Engineer: The target is an Acinetobacter protein containing a CdiI immunity protein domain: MQDWEYEVADPSRIDEFMHVYLSNELNDDEKFALMETLLQSFEESSKILGSDQQWMAILQILQDNLDIHATTICYWACGNSAYNLCWRITPYLRKIKLRNHLKITQ

The starting nanobody is: QVQLVESGGALVQPGGSLRLSCAASGFTVKSKSLRWYRQAPGKEREWVAGMYDLFNTISYEDSVKGRFTISRDDARNTVYLQMNSLKPEDTAVYYCNVIHGREYWGQGTQVTVSS

The two are predicted to dock like this:
Amino acid sequence: MQDWEYEVADPSRIDEFMHVYLSNELNDDEKFALMETLLQSFEESSKILGSDQQWMAILQILQDNLDIHATTICYWACGNSAYNLCWRITPYLRKIKLRNHLKITQ
Amino acid sequence: QVQLVESGGALVQPGGSLRLSCAASGFTVKSKSLRWYRQAPGKEREWVAGMYDLFNTISYEDSVKGRFTISRDDARNTVYLQMNSLKPEDTAVYYCNVIHGREYWGQGTQVTVSS
């Protein structure tokens, strides 16, 4: 397997990563990997998430594809920790986790 | 069988108004990411407005803020774009877009703003 050019988070490439994800040419493993790259890229960015249209699209993709992304959602939801101990994206991922009753392995 | 059909595009004078409609079938528009895009001649397709029900968010591209309003009618399963104070630079084909598992596009409707 050759190195996949979408494995490294890069806030400047979010538009490109989104286009690749939405092309519908990826298998489930590739979608899983690219979503991890996307989430890390948003975490590292200076974007104001509450008004960012691409971020809102990501949230809908996560909501619609729980079979692929449940583990990733639970990771970024940061358990029950206080938000100041977690990530910028945590409030959004925690809402998706709770809305869909996703359970963390005990 | 997701289908999006835009209508309402027309030729209007600068300063005019137009309401675009996007009739959806195969899914309900409620609780979905609903977006409008446009593509001007010789340019890439660009995002214009989005309605993101999961987080009660409506957002607009800067050049249309205050002039355009996205809305939906759940009973008619239809998305709207009300466009006011139209300018020549708003001339484009306007596309409805939804994310429902994957991305879906309508065929587009032509808006031309010309004196």

How does it sit?

Analyst: All structures and binding effects here are inferred by computation, not observed. Numbering runs sequentially along each chain, without an antibody scheme.

The nanobody lies against a largely helical surface. In CDR1, S33 hydrogen-bonds to target Q60. In CDR2, Y52, F55 and T57 gather around target M56, while L54 and F55 reach target L59 and the stretch from Y92 to R99. Framework W47 meets target Q53. In CDR3, I99 rests on target A57, Q60 and I61, the G101 backbone bonds to target D64 and N65, and R102 and E103 touch target N24 and L22, respectively.

Engineer: What happens when the nanobody takes S33N, R35H and T57H together?

Analyst: Predicted binding is much weaker, so the starting design remains the template. No reliable binding arrangement emerges, and the loss cannot be assigned to any one change.

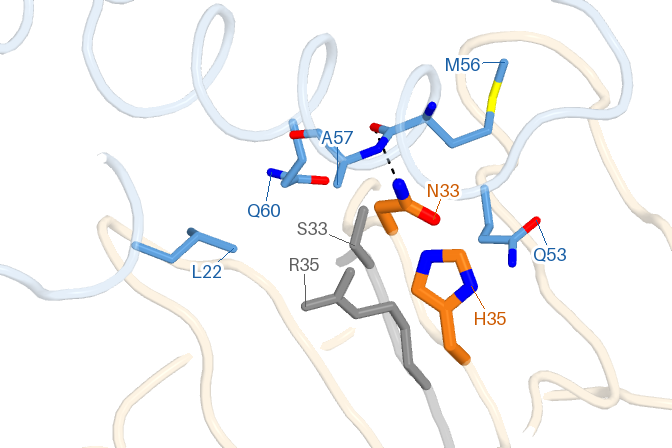
S33N and R35H, with old side chains gray, new ones orange, and target L22, Q53, M56, A57 and Q60 blue. Only one of the repeated predictions is pictured each time, with dashes for its possible hydrogen bonds; a bond that most other predictions lack is treated as absent in the text.

Engineer: And T57V alone?

Analyst: The modelled interaction gets stronger, and this mutant becomes the template. Both side chains lie against target M56. Valine replaces threonine's hydroxyl with a methyl, which probably suits the nonpolar methionine better.

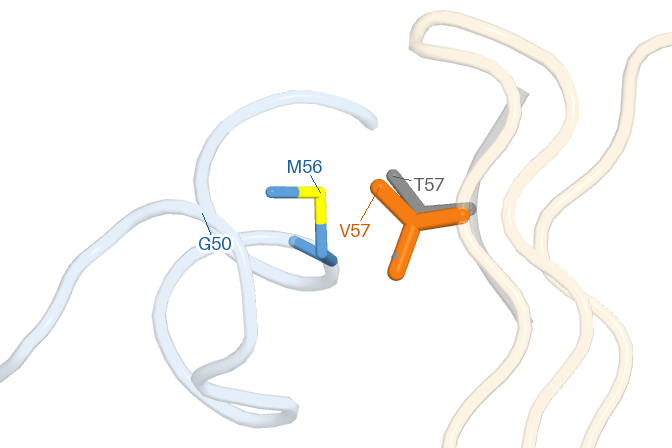
T57V with target G50 and M56.

Engineer: What does H100N do in CDR3?

Analyst: Predicted binding is essentially unchanged, and the template keeps histidine. Either residue only grazes target D64, so there seems little to gain or lose.

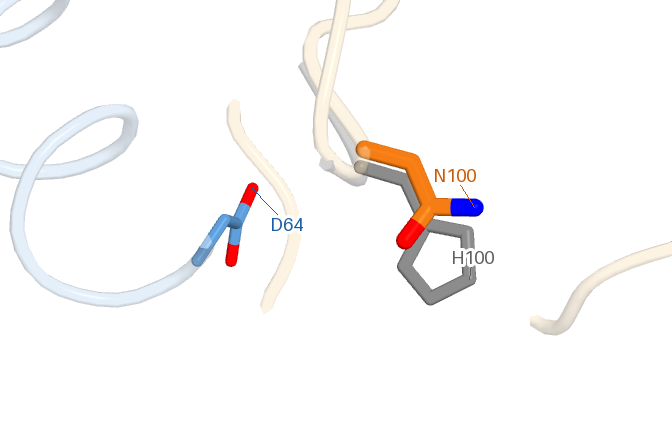
H100N with target D64.

Engineer: How about E103D?

Analyst: It makes the modelled interaction weaker and is dropped. Aspartate still touches target L22. Being a methylene shorter, it may offer leucine less nonpolar surface, though the contacts alone don't explain the loss.

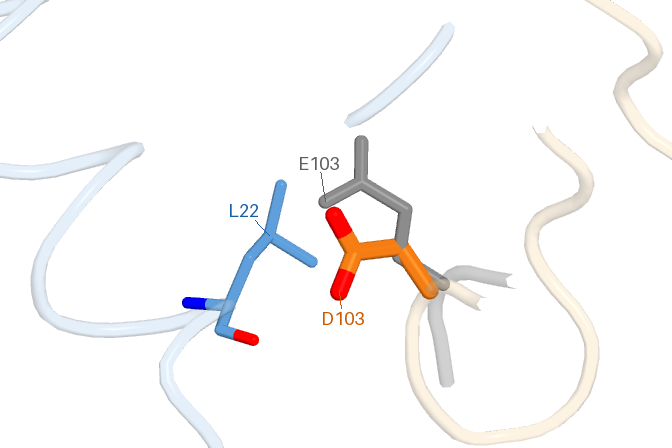
E103D with target L22.

Engineer: What if G101R adds a side chain to that loop?

Analyst: Predicted binding stays about level, so glycine remains. Arginine keeps the backbone bonds to target D64 and N65, adds hydrogen bonds to both, leans on D64 and forms a salt bridge with target D67. The cost of desolvating and ordering a flexible, charged side chain may cancel those gains.

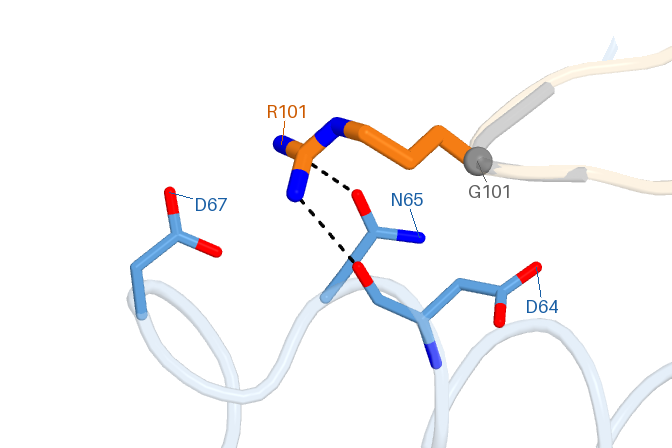
G101R with target D64, N65 and D67.

Engineer: Suppose G101R comes with S33Q and Y52R.

Analyst: The modelled interaction gets far weaker, and the template stands. This mutant cannot be placed on the target with confidence. Since G101R alone is neutral, suspicion falls on the changes facing target Q60, Q53 and M56, but their effects aren't separated.

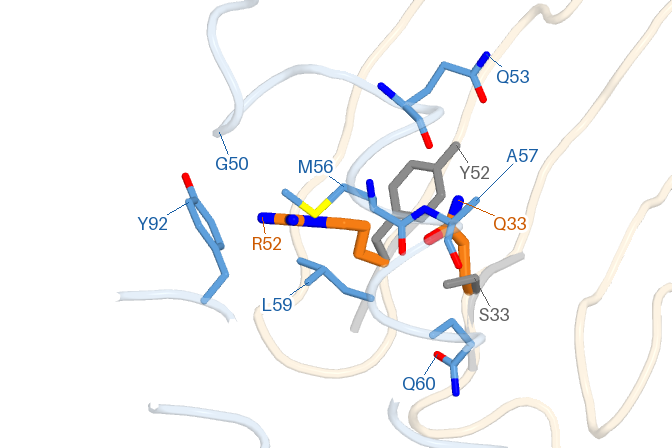
Y52R and S33Q, overlaid on the earlier design's pose, with target residues including Q53, M56 and Q60.

Engineer: What comes of S31G in CDR1?

Analyst: Predicted binding is stronger, and G31 joins V57 in the template. The position only brushes target Q60 before and after, so contacts don't account for the gain. Glycine might let the loop adopt a more favorable backbone shape.

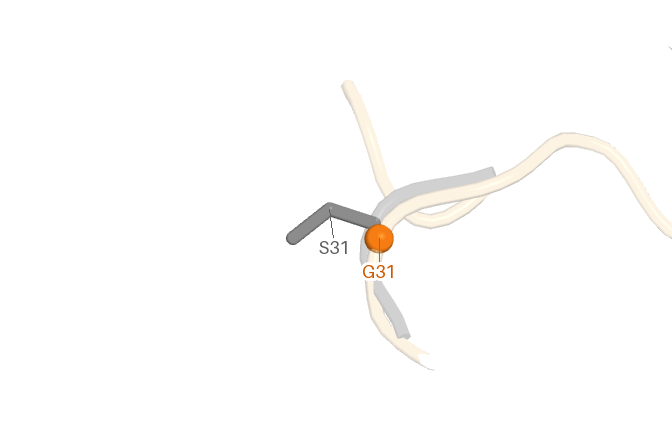
S31G, with no target residue close enough to be drawn.

Engineer: And Y52S in CDR2?

Analyst: The modelled interaction becomes much weaker, so tyrosine stays. Its ring spans target Q53 and M56, whereas serine reaches only M56. Binder S33 also loses a hydrogen bond to target Q60. A new backbone bond from binder L54 to target K95 apparently cannot make up for these losses.

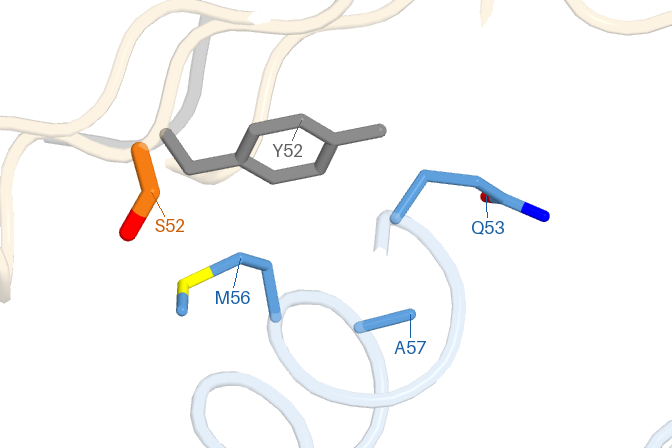
Y52S with target Q53, M56 and A57.

Engineer: What about a longer side chain there, Y52K?

Analyst: Predicted binding is again far weaker, and the change is discarded. The mutant has no dependable placement. Putting a charge where the ring covers target M56 is plausibly unfavorable.

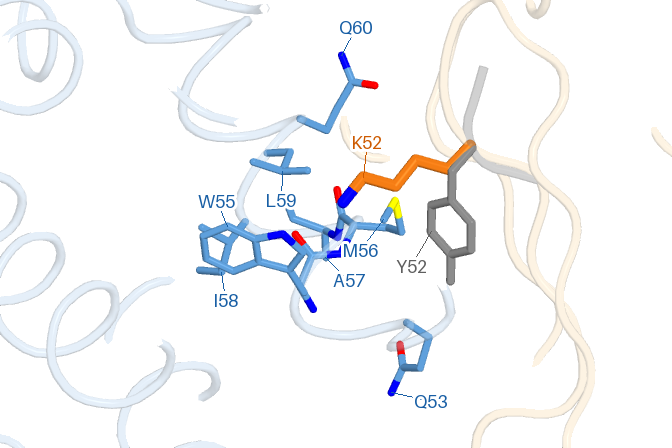
Y52K, overlaid on the earlier design's pose, with target residues including Q53, M56 and A57.

Engineer: How do K30S, S33L and Y52S fare together?

Analyst: The modelled interaction gets stronger, and all three enter the template. L33 gives up serine's side-chain hydrogen bond to target Q60, but keeps the backbone bond and nestles against target M56, A57 and Q60. S52 touches target M56, while position 30 has no lasting contact either way. Elsewhere, the binder's G31 backbone gains a hydrogen bond to target Q60 and its R35 gains one to target Q53, while its R102 leaves target N24.

Y52S is very costly alone, so context matters. Leucine may fill space that tyrosine vacates, although this mutant doesn't isolate its contribution.

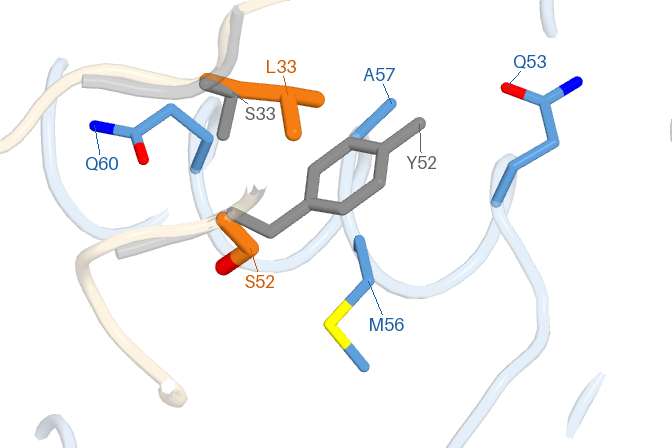
S33L and Y52S with target Q53, M56, A57 and Q60.

Engineer: On that template, what does I99V do?

Analyst: Predicted binding is weaker, so isoleucine is retained. Both residues contact target Q60, and the mutant even gains a backbone bond from L54 to target K95 and contact between R102 and target N24. The contacts don't explain the decline; perhaps the smaller valine fits less snugly.

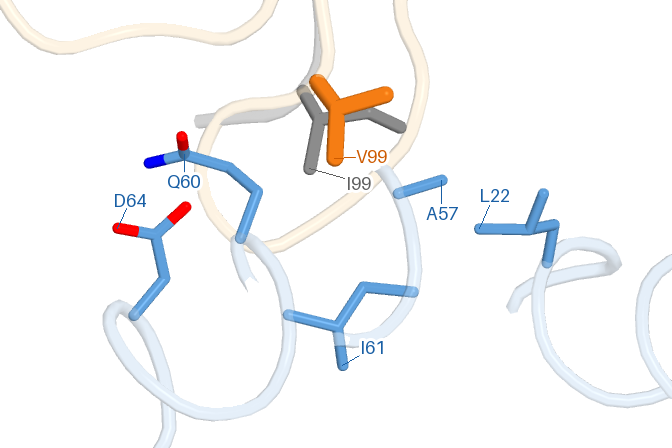
I99V with target L22, A57, Q60, I61 and D64.

Engineer: And R35K, which keeps the charge?

Analyst: That weakens the modelled interaction, and arginine stays. Lysine loses the hydrogen bond to target Q53 and merely skims Q53 and A57. Arginine's reach and hydrogen-bonding geometry seem to matter beyond its charge.

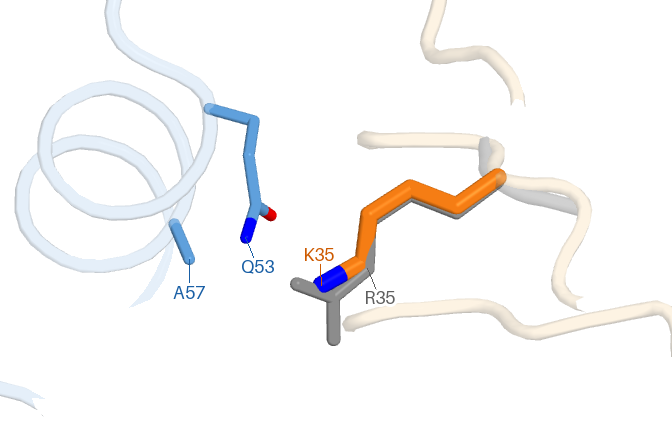
R35K with target Q53 and A57.

Engineer: What follows from L54P?

Analyst: Much weaker predicted binding, so the template keeps leucine. That side chain lies against target L59, Q63 and R99, whereas the proline mutant finds no convincing fit. Proline may both remove that packing and distort CDR2.

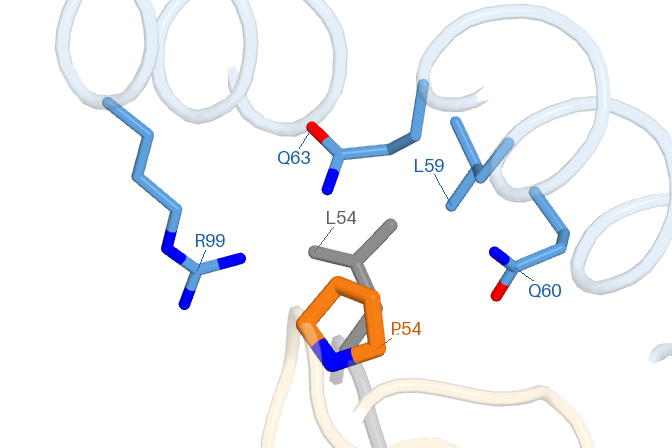
L54P with target L59, Q60, Q63 and R99.

Engineer: How does L33F compare with the template?

Analyst: The modelled interaction holds about steady, and leucine stays. Phenylalanine adds target Q53 to the contacts with M56, A57 and Q60, but loses the backbone bond to Q60, possibly an even trade.

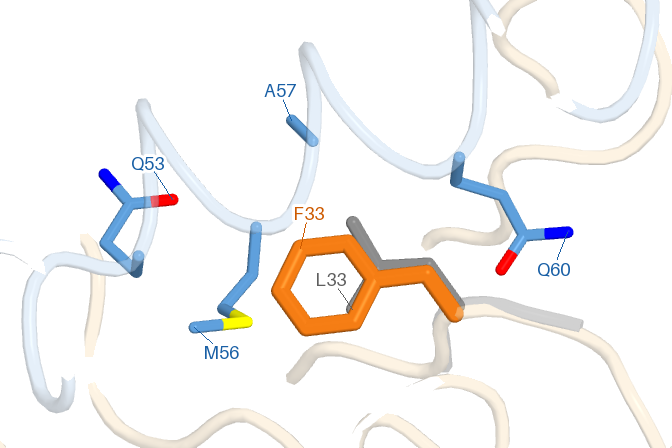
L33F with target Q53, M56, A57 and Q60.

Engineer: And L33M?

Analyst: Predicted binding hardly moves, and the change isn't adopted. Methionine keeps the backbone bond to target Q60 and the packing against M56 and Q60, exchanging A57 for Q53. The site appears to accept several hydrophobic shapes.

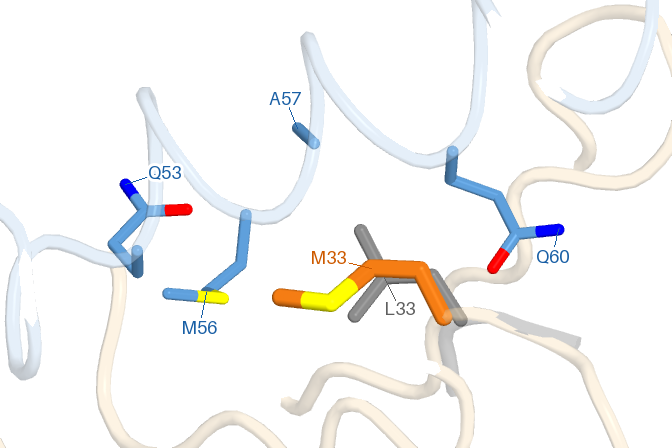
L33M with target Q53, M56, A57 and Q60.

Engineer: What about L33D?

Analyst: The modelled interaction gets far weaker, leaving the template as it is. Aspartate still meets target M56 and Q60, keeps the backbone bond and adds a hydrogen bond to the target's A57 backbone. Binder I99 gains contact with target I61, but binder G31 loses its bond to target Q60, and binder L54 parts from target L59. Burying a charge beside methionine probably costs more than the new bond returns.

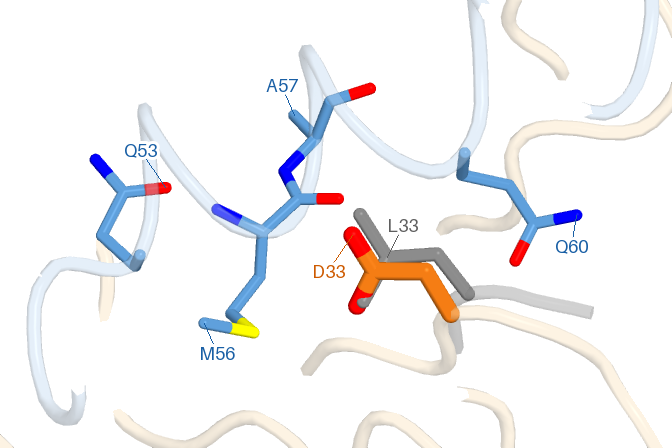
L33D with target Q53, M56, A57 and Q60.

Engineer: Which design is best overall?

Analyst: The template carrying K30S, S31G, S33L, Y52S and T57V. Its predicted binding is much stronger than the starting design's, and its interface is modelled with confidence.

Its sequence is: QVQLVESGGALVQPGGSLRLSCAASGFTVSGKLLRWYRQAPGKEREWVAGMSDLFNVISYEDSVKGRFTISRDDARNTVYLQMNSLKPEDTAVYYCNVIHGREYWGQGTQVTVSS

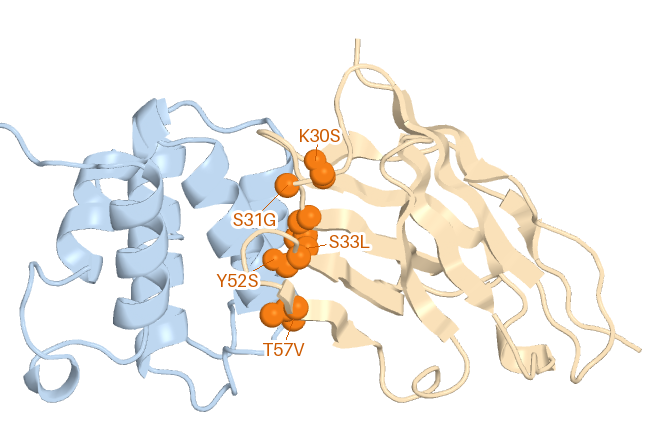
The whole final complex, with the target pale blue, the binder pale orange and side chains that differ from the start as orange spheres.

Engineer: So what does this target want from a binder?

Analyst: The predictions favor nonpolar cover over target M56, A57 and L59. On the binder, that means leucine at 33, with methionine or phenylalanine about as good, valine at 57 and leucine at 54. F55 and W47 also line the interface, though neither is varied. Isoleucine is preferred to valine at 99, against target Q60, and glutamate to aspartate at 103, against target L22.

Around that patch, they favor hydrogen bonds from binder R35 to target Q53, from the binder backbone at G31 and L33 to target Q60, and from the backbone at 101 to target D64 and N65.

They disfavor aspartate at binder position 33, lysine at 35 or 52, and proline at 54. Serine at 52 is favored only in company with K30S and S33L, so neighboring positions are best judged together. Extra polar contacts, as with G101R, need not strengthen predicted binding.